The starting design was an antibody Fv modelled against a DUF1508 domain-containing protein from Sphingobium indicum. Its heavy chain lay largely across the target's strands and nearby loops, while its light chain faced an acidic helix.

Target sequence: MSYYILAEKNERFGWTIQFGDKDKETVNAERDDYVSNGIKRKNLKVITAKSARKSDCDAAVASLNAKEA

Starting design: VH: QVQLPESGPRLVKPSETLSLTCSVSGESIETPPPLWTWIRQHPGKGLEWIGNIFHTGVTNYSPSLKTRLTISIDTSKNQFYLRLNSATAADTAVYYCARLSYWFREDDVRYERYMVWGQGTTVTVSS VL: DIVMTQSPLSLPVTPGEPASISCRSSQSLLRSKSYSRVDWYLQKPGQSPQLLIYLVKKRASGVPDRFSGSGSGTYFTLKISRVEAEDVGVYYCMQRLGATRTFGQGTKVEIK

Structure prediction before any mutation:
């Protein structure tokens, strides 16, 4: 069972969790709001966590940050 | 707990500039979520969105106010600002600062959208 | 600019009964397969507004399940299944399809 999170890249904090839901289209809608407000799409990602548990969401974002370190 | 007190002159003369400060406490203005907002409510009327600013400085303005409006951010002071030039009586309102946020419960993982609002400050534009 | 029109503007209610508020946009708020970006706010007497519903149907944190939202395209509805005294105040819909936001005029809900 997948959980989807919206991550936003910040120069100071790296990738951070902005929003999450079990429905990918819900997460896509919030990402689209960020883009509409002028956040560059390259600084936004919808990624999959193993579950909605905090540890799984944190692990997904940590993996994303480690790849870009 | 995040608090967003608004401050600034409560009486503004017509043609002068309406200037307000939102002081952010309880977290850094650079901490996500990135969206900080000004909203106003005219006497006996509904809510009107004024504009917003991201922590990066990117702004969006209400089309009806855009030509008179500047919203800015000072990350070192943890504040964001509203400046509305050429004030008229029609600018009399309660002004709110607000921010988009999300929320996480330790016993339940929920990254739900919500907004934190200041208490509001009344600005009167009158001779 | 996108106009949001609420109906009714005044809604006297009896506690325990259902209530329904509608909001119509001047243009379609569909963008793709994503949900419309329509939110609902409540401003209780003497308080700052608070978010109730986002993305048409998602309840914000702490919002009781008696509140529900629905709609698509140009027509959106907020329902309260059983009104309680604490639900009085002014309800606003708000659209955020693009870079701008537009509130409806508000619906004043009060105990009759």
């Amino acid at each position: 069972m997948s959980y989807y999170i919206l991550a936003e890249k910040n120069e100071r904090f790296g990738w951070t969790i902005q929003f999450g839901d079990k429905d990918k289209e819900t997460v896509n809608a919030e990402r689209d709001d960020y883009v509409s407000n002028g956040i560059k799409r390259k600084n936004l990602k919808v990624i999959t966590a193993k579950s909605a548990r905090k540890s799984d969401c944190d692990a997904a974002v940590a993996s994303l940050n480690a790849k870009e370190a | 707990q995040v608090q967003l007190p608004e401050s600034g002159p409560r009486l503004v003369k017509p043609s002068e500039t309406l200037s307000l400060t939102c002081s952010v406490s309880g977290e850094s203005i650079e901490t996500p979520p990135p969206l900080w907002t000004w909203i106003r409510q005219h006497p006996g009327k509904g809510l009107e969105w004024i504009g917003n600013i991201f922590h990066t400085g990117v702004t969006n303005y209400s089309p009806s106010l855009k030509t008179r409006l500047t919203i800015s951010i000072d990350t070192s002071k943890n504040q964001f600002y509203l400046r509305l030039n050429s004030a008229t009586a029609a600018d009399t309102a309660v002004y709110y600062c607000a921010r988009l946020s999300y929320w996480f419960r330790e016993d339940d993982v929920r990254y739900e959208r919500y907004m934190v609002w200041g208490q509001g400050t009344t600005v009167t534009v009158s001779s | 600019d996108i106009v949001m029109t609420q109906s009714p503007l005044s809604l006297p209610v009896t506690p325990g009964e259902p209530a329904s508020i509608s909001c119509r946009s001047s243009q379609s708020l569909l963008r793709s397969k994503s949900y419309s970006r329509v939110d609902w706010y409540l401003q209780k007497p003497g308080q700052s507004p608070q978010l109730l519903i986002y993305l048409v149907k998602k309840r914000a944190s702490g919002v009781p399940d008696r509140f529900s939202g629905s709609g698509s395209g140009t027509y959106f509805t907020l329902k309260i299944s059983r009104v309680e005294a604490e639900d009085v105040g002014v309800y606003y819909c708000m659209q955020r399809l693009g870079a701008t936001r537009t509130f409806g005029q508000g619906t004043k809900v009060e105990i009759k």

With each chain numbered sequentially, light-chain R37, R96 and R101 formed salt bridges with target D33, and light-chain R96 and heavy-chain R113 with target E30. Heavy-chain Y102, F104 and Y111 rested against target I17 to F19, K54 and C57. All structures and binding effects described here were computed, and however reasonable they seem, none was measured.

The first mutant combined heavy-chain L to T at position 35 with light-chain R to G at position 96 and L to R at position 97. Computed binding fell sharply. Glycine gave up the salt bridges to target E30 and D33, and light-chain position 97 lost its backbone hydrogen bond to target S36. Leaving those acids with fewer partners was a plausible cause.

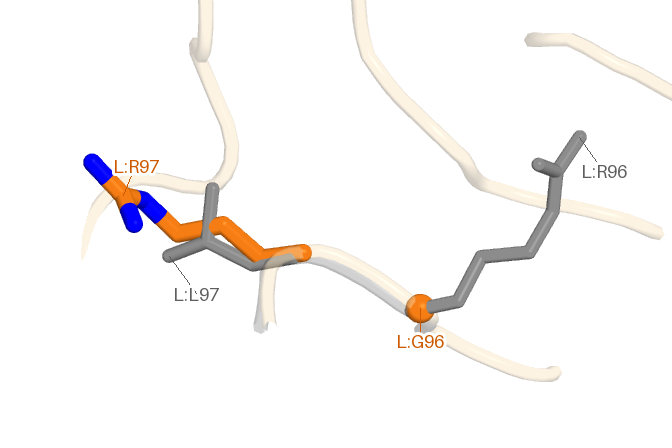
Light-chain R to G at position 96 and L to R at position 97, old binder overlaid on the new pose, with old side chains gray, new ones orange and target residues (none near enough here) blue. Only one of the repeated predictions is pictured each time, with dashes for its possible hydrogen bonds; a bond that most other predictions lack is treated as absent in the text.

Heavy-chain P to D at position 32 and N to E at position 60, with light-chain L to Y at position 55, made a much poorer predicted binder. The tyrosine added hydrogen bonds to target A29 and E30, but the heavy-chain positions lost packing on target F13 and T16 and a hydrogen bond to N37. Extra carboxylates may also have suited this acidic face poorly.

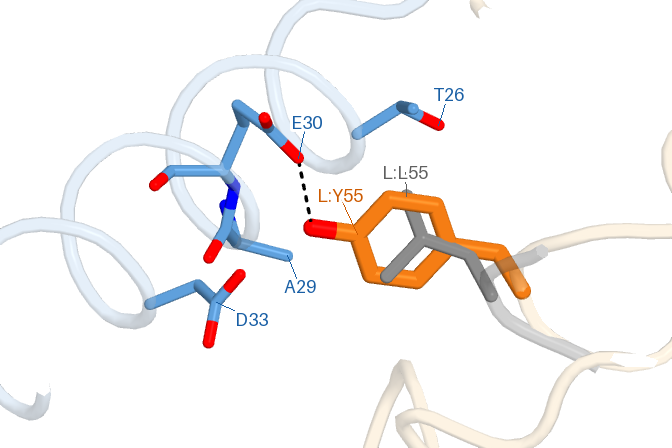
Light-chain L to Y at position 55, with target T26, A29, E30 and D33.

Heavy-chain T to A at position 31 and V to Y at position 58, with light-chain R to N at position 101, were predicted to impair binding greatly. The tyrosine settled against target N37 and G38, but the neutral asparagine could not keep the salt bridge to target D33, and the binder shifted.

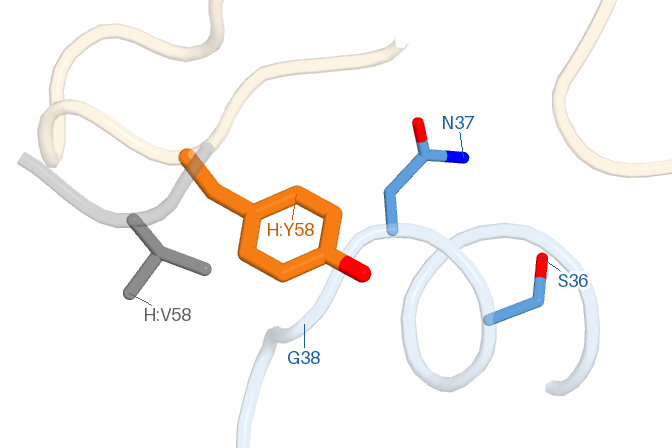
Heavy-chain V to Y at position 58, with target S36, N37 and G38.

The next mutant carried heavy-chain P to T at position 33 and H to L at position 55, plus light-chain R to S at position 101. The predicted loss was large. The replaced histidine had hydrogen-bonded to target N10 and the arginine had paired with target D33, but the mutant could not be placed reliably, so its contacts remained uncertain.

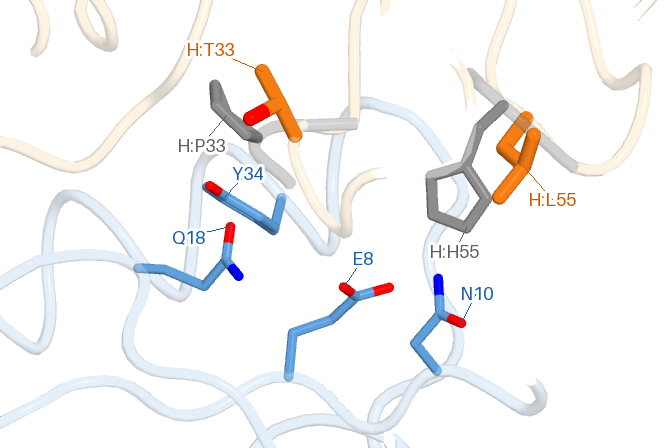
Heavy-chain P to T at position 33 and H to L at position 55, overlaid on the earlier pose, with target E8, N10, Q18 and Y34.

With heavy-chain Y to P at position 111, and light-chain K to R at position 33 and Y to Q at position 54, computed binding went far down. Proline kept none of the ring's contacts with target I17, F19 and C57, and glutamine only grazed F19. Uncovering this hydrophobic patch probably contributed.

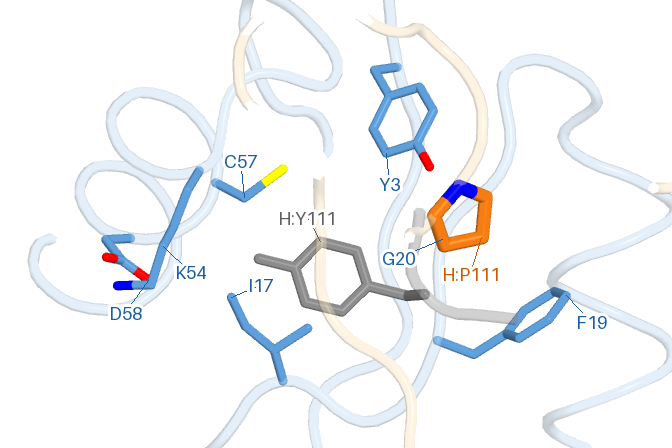
Heavy-chain Y to P at position 111, with target residues including I17, F19 and C57.

Heavy-chain H to Y at position 55, F to Y at position 104 and Y to W at position 111 were predicted to improve binding. Y55 hydrogen-bonded to target E8 as well as N10. Y104 kept its packing on target K54 and, now bearing a hydroxyl, bonded to the backbone of target A52 and K54. The broader W111 retained target I17 and F19 and exchanged C57 for Y3, G20 and K54. None could be credited alone, and all three were carried forward in the best design so far.

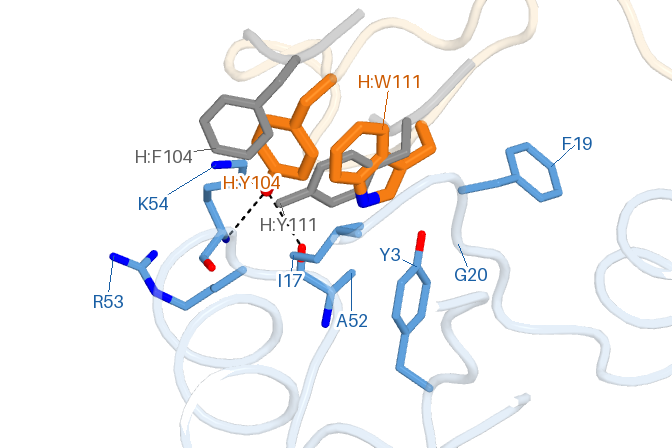
Heavy-chain Y to W at position 111 and F to Y at position 104, with target residues including Y3, I17, F19, A52 and K54.

On that background, heavy-chain Y to N at position 102, with light-chain S to G at position 32 and R to E at position 101, gave a large predicted loss. Asparagine still reached target F19 and E30 but no longer Q18 or Y34, and the pose moved. The charge reversal removed bonds to target D33 and N37 and may have repelled D33.

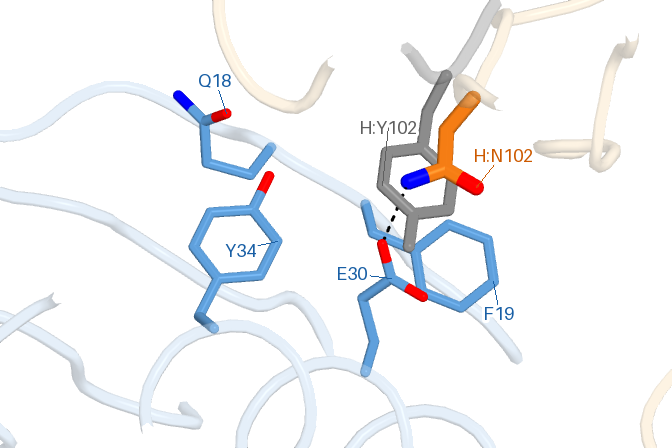
Heavy-chain Y to N at position 102, with target Q18, F19, E30 and Y34.

A mutant with heavy-chain P to V at position 32 and P to Y at position 34, plus light-chain A to G at position 99, was predicted to bind more weakly. Valine lost the proline's contact with target F13, and the tyrosine found no lasting partner. Removing prolines and adding glycine might also have loosened the loops.

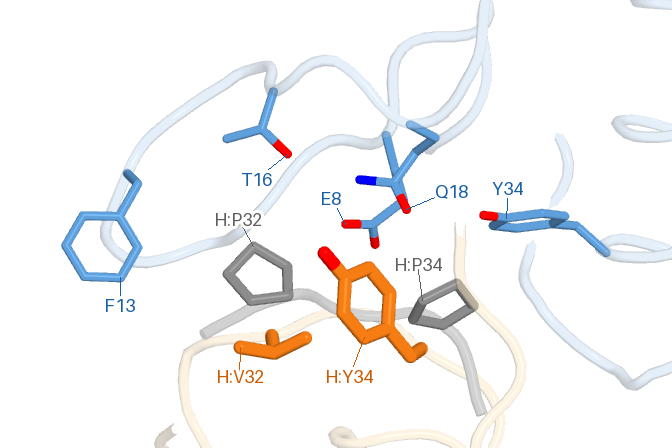
Heavy-chain P to V at position 32 and P to Y at position 34, with target residues including F13, T16 and Q18.

Heavy-chain Y to W at position 102 and Y to E at position 114 produced a better predicted binder. The contacts did not readily explain it. Tryptophan lay against target F19 and E30 but lost the hydrogen bond to E30 and the packing on Q18 and Y34, while position 114 had no stable contact before or after. Elsewhere, heavy-chain N52 gained a hydrogen bond to target N37. Both substitutions joined the best design so far.

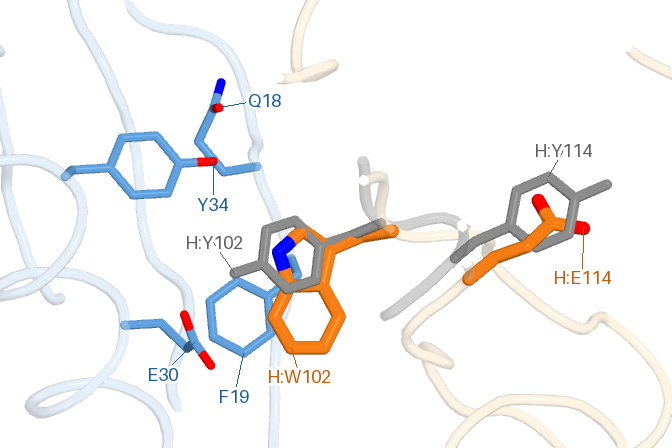
Heavy-chain Y to W at position 102 and Y to E at position 114, with target Q18, F19, E30 and Y34.

Heavy-chain E to I at position 30, with light-chain K to N at position 58 and A to H at position 99, sent computed binding steeply down. The first two substitutions removed salt bridges to target R12 and D21, respectively, while histidine, like alanine, only brushed target S36.

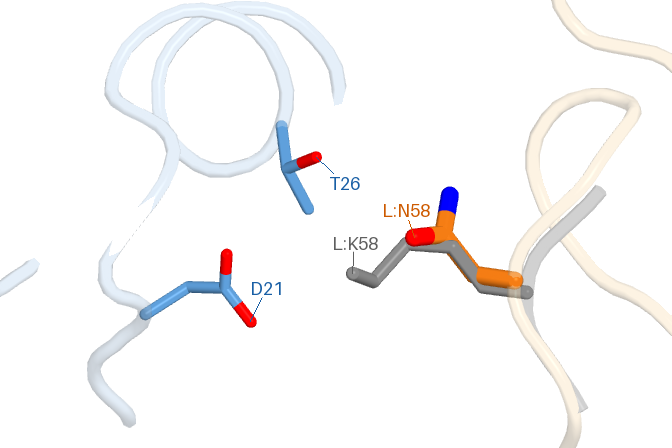
Light-chain K to N at position 58, with target D21 and T26.

Heavy-chain E to I at position 30 and V to L at position 109, with light-chain S to G at position 34, left predicted binding about level and were not kept. The salt bridge to target R12 disappeared, and the other two positions lost firm packing on target A52, R53, N28 and A29. This tolerance suggested that the preceding loss owed more to its light-chain substitutions.

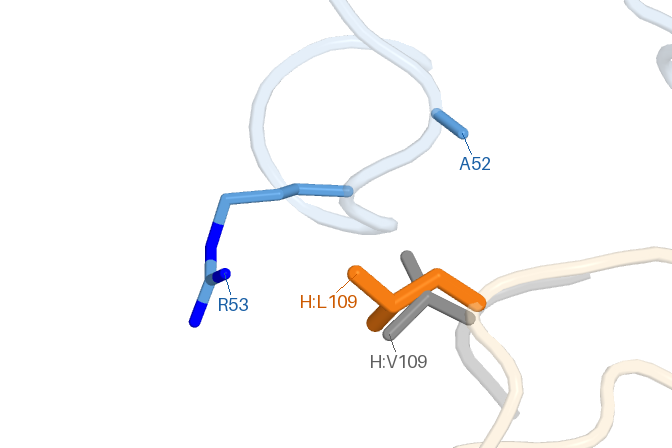
Heavy-chain V to L at position 109, with target A52 and R53.

Heavy-chain T to M at position 31, with light-chain S to G at position 34 and A to H at position 99, made a far poorer predicted binder. Methionine gained packing on target F13, but glycine lost target N28 and A29, and several heavy-chain contacts with target N37 and G38 went. Since that glycine had just been tolerated, methionine, histidine or the combination seemed more suspect.

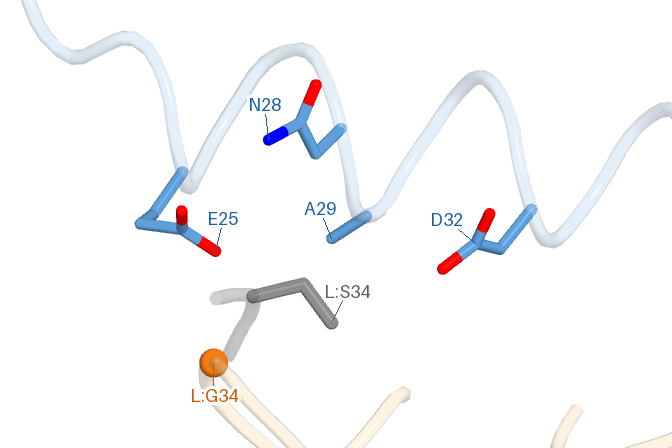
Light-chain S to G at position 34, with target E25, N28, A29 and D32.

Heavy-chain Y to R at position 55, Y to I at position 104 and R to H at position 113 were predicted to impair binding severely. The new arginine traded hydrogen bonds to target E8 and N10 for a salt bridge to E8. Isoleucine lost target A52 and K54, histidine lost the salt bridge to target E30, and the binder moved.

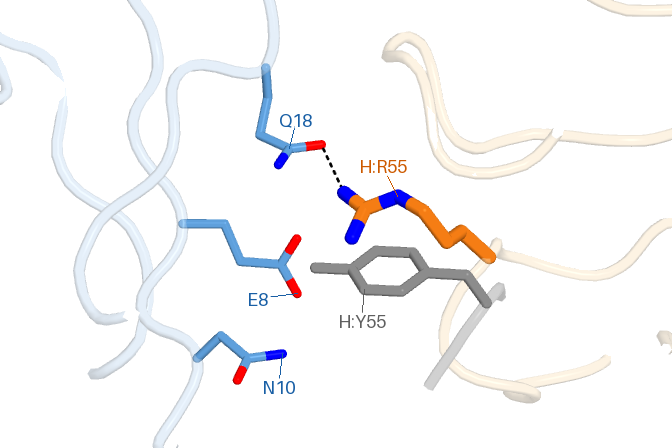
Heavy-chain Y to R at position 55, with target E8, N10 and Q18.

A mutant pairing heavy-chain Y to R at position 104 with light-chain S to K at position 34 was predicted to bind much more weakly. Arginine still touched target K54 but lacked tyrosine's bonds to the target backbone, and its charge may have been unwelcome beside target R53 and K54. Lysine lay against target E25 instead of N28 and A29.

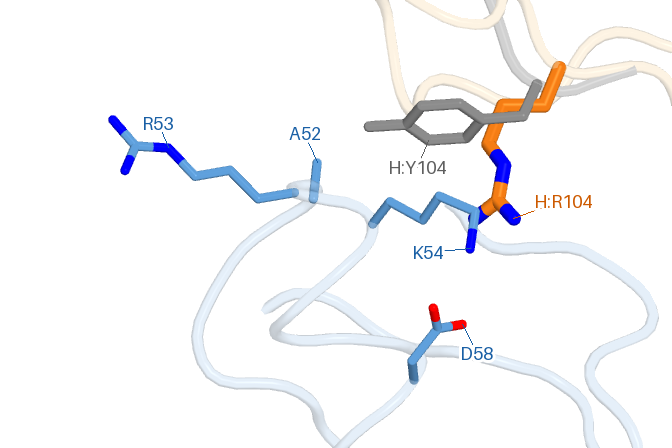
Heavy-chain Y to R at position 104, with target A52, R53, K54 and D58.

Heavy-chain E to I at position 30, P to V at position 33 and P to A at position 34 left computed binding essentially unchanged and were not adopted. Isoleucine replaced the salt bridge to target R12 with packing on R12 and F13, valine preserved the contact with target Q18, and alanine, like proline, made no lasting contact.

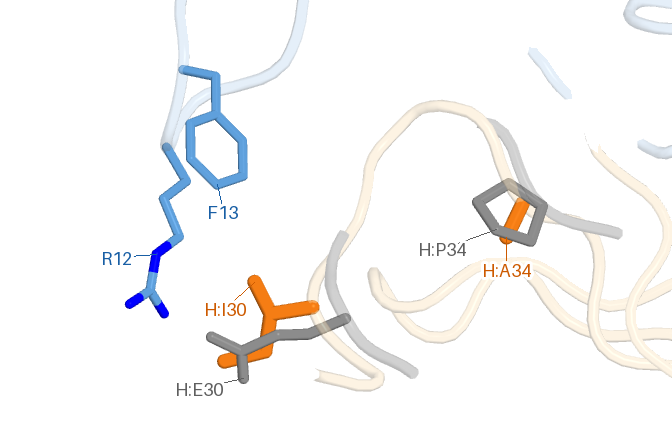
Heavy-chain E to I at position 30 and P to A at position 34, with target R12 and F13.

The best design overall differed from the start by heavy-chain Y55, W102, Y104, W111 and E114. It was predicted to bind more tightly, with a confidently modelled interface.

Final design: VH: QVQLPESGPRLVKPSETLSLTCSVSGESIETPPPLWTWIRQHPGKGLEWIGNIFYTGVTNYSPSLKTRLTISIDTSKNQFYLRLNSATAADTAVYYCARLSWWYREDDVRWEREMVWGQGTTVTVSS VL: DIVMTQSPLSLPVTPGEPASISCRSSQSLLRSKSYSRVDWYLQKPGQSPQLLIYLVKKRASGVPDRFSGSGSGTYFTLKISRVEAEDVGVYYCMQRLGATRTFGQGTKVEIK

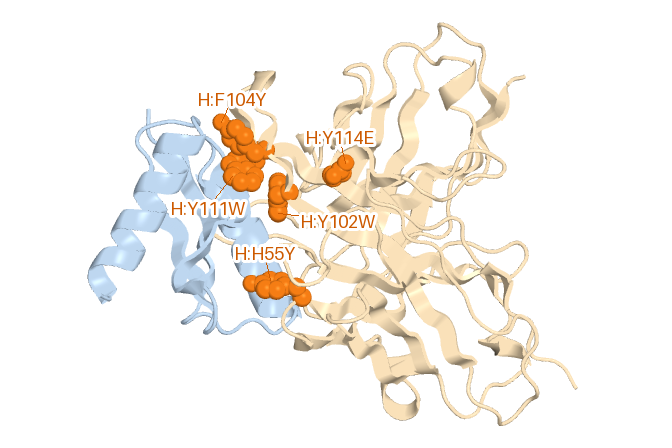
The final complex, with the target pale blue, the binder pale orange and side chains that differ from the start as orange spheres.

The predictions favored positive charge against the target's acids: light-chain R37, R96 and R101 and heavy-chain R113 around target E30 and D33, and light-chain K58 at target D21. They also favored large aromatics around target F19, as in heavy-chain W102 and W111, and hydrogen-bonding tyrosines at heavy-chain positions 55 and 104. Heavy-chain positions 30, 33 and 109 appeared to tolerate aliphatic replacements. Because substitutions always came in groups, these assignments remained inferences. The predictions argued against removing or reversing those positive charges, stripping the rings from around target F19, or giving up the bonds from heavy-chain Y104 to the target backbone.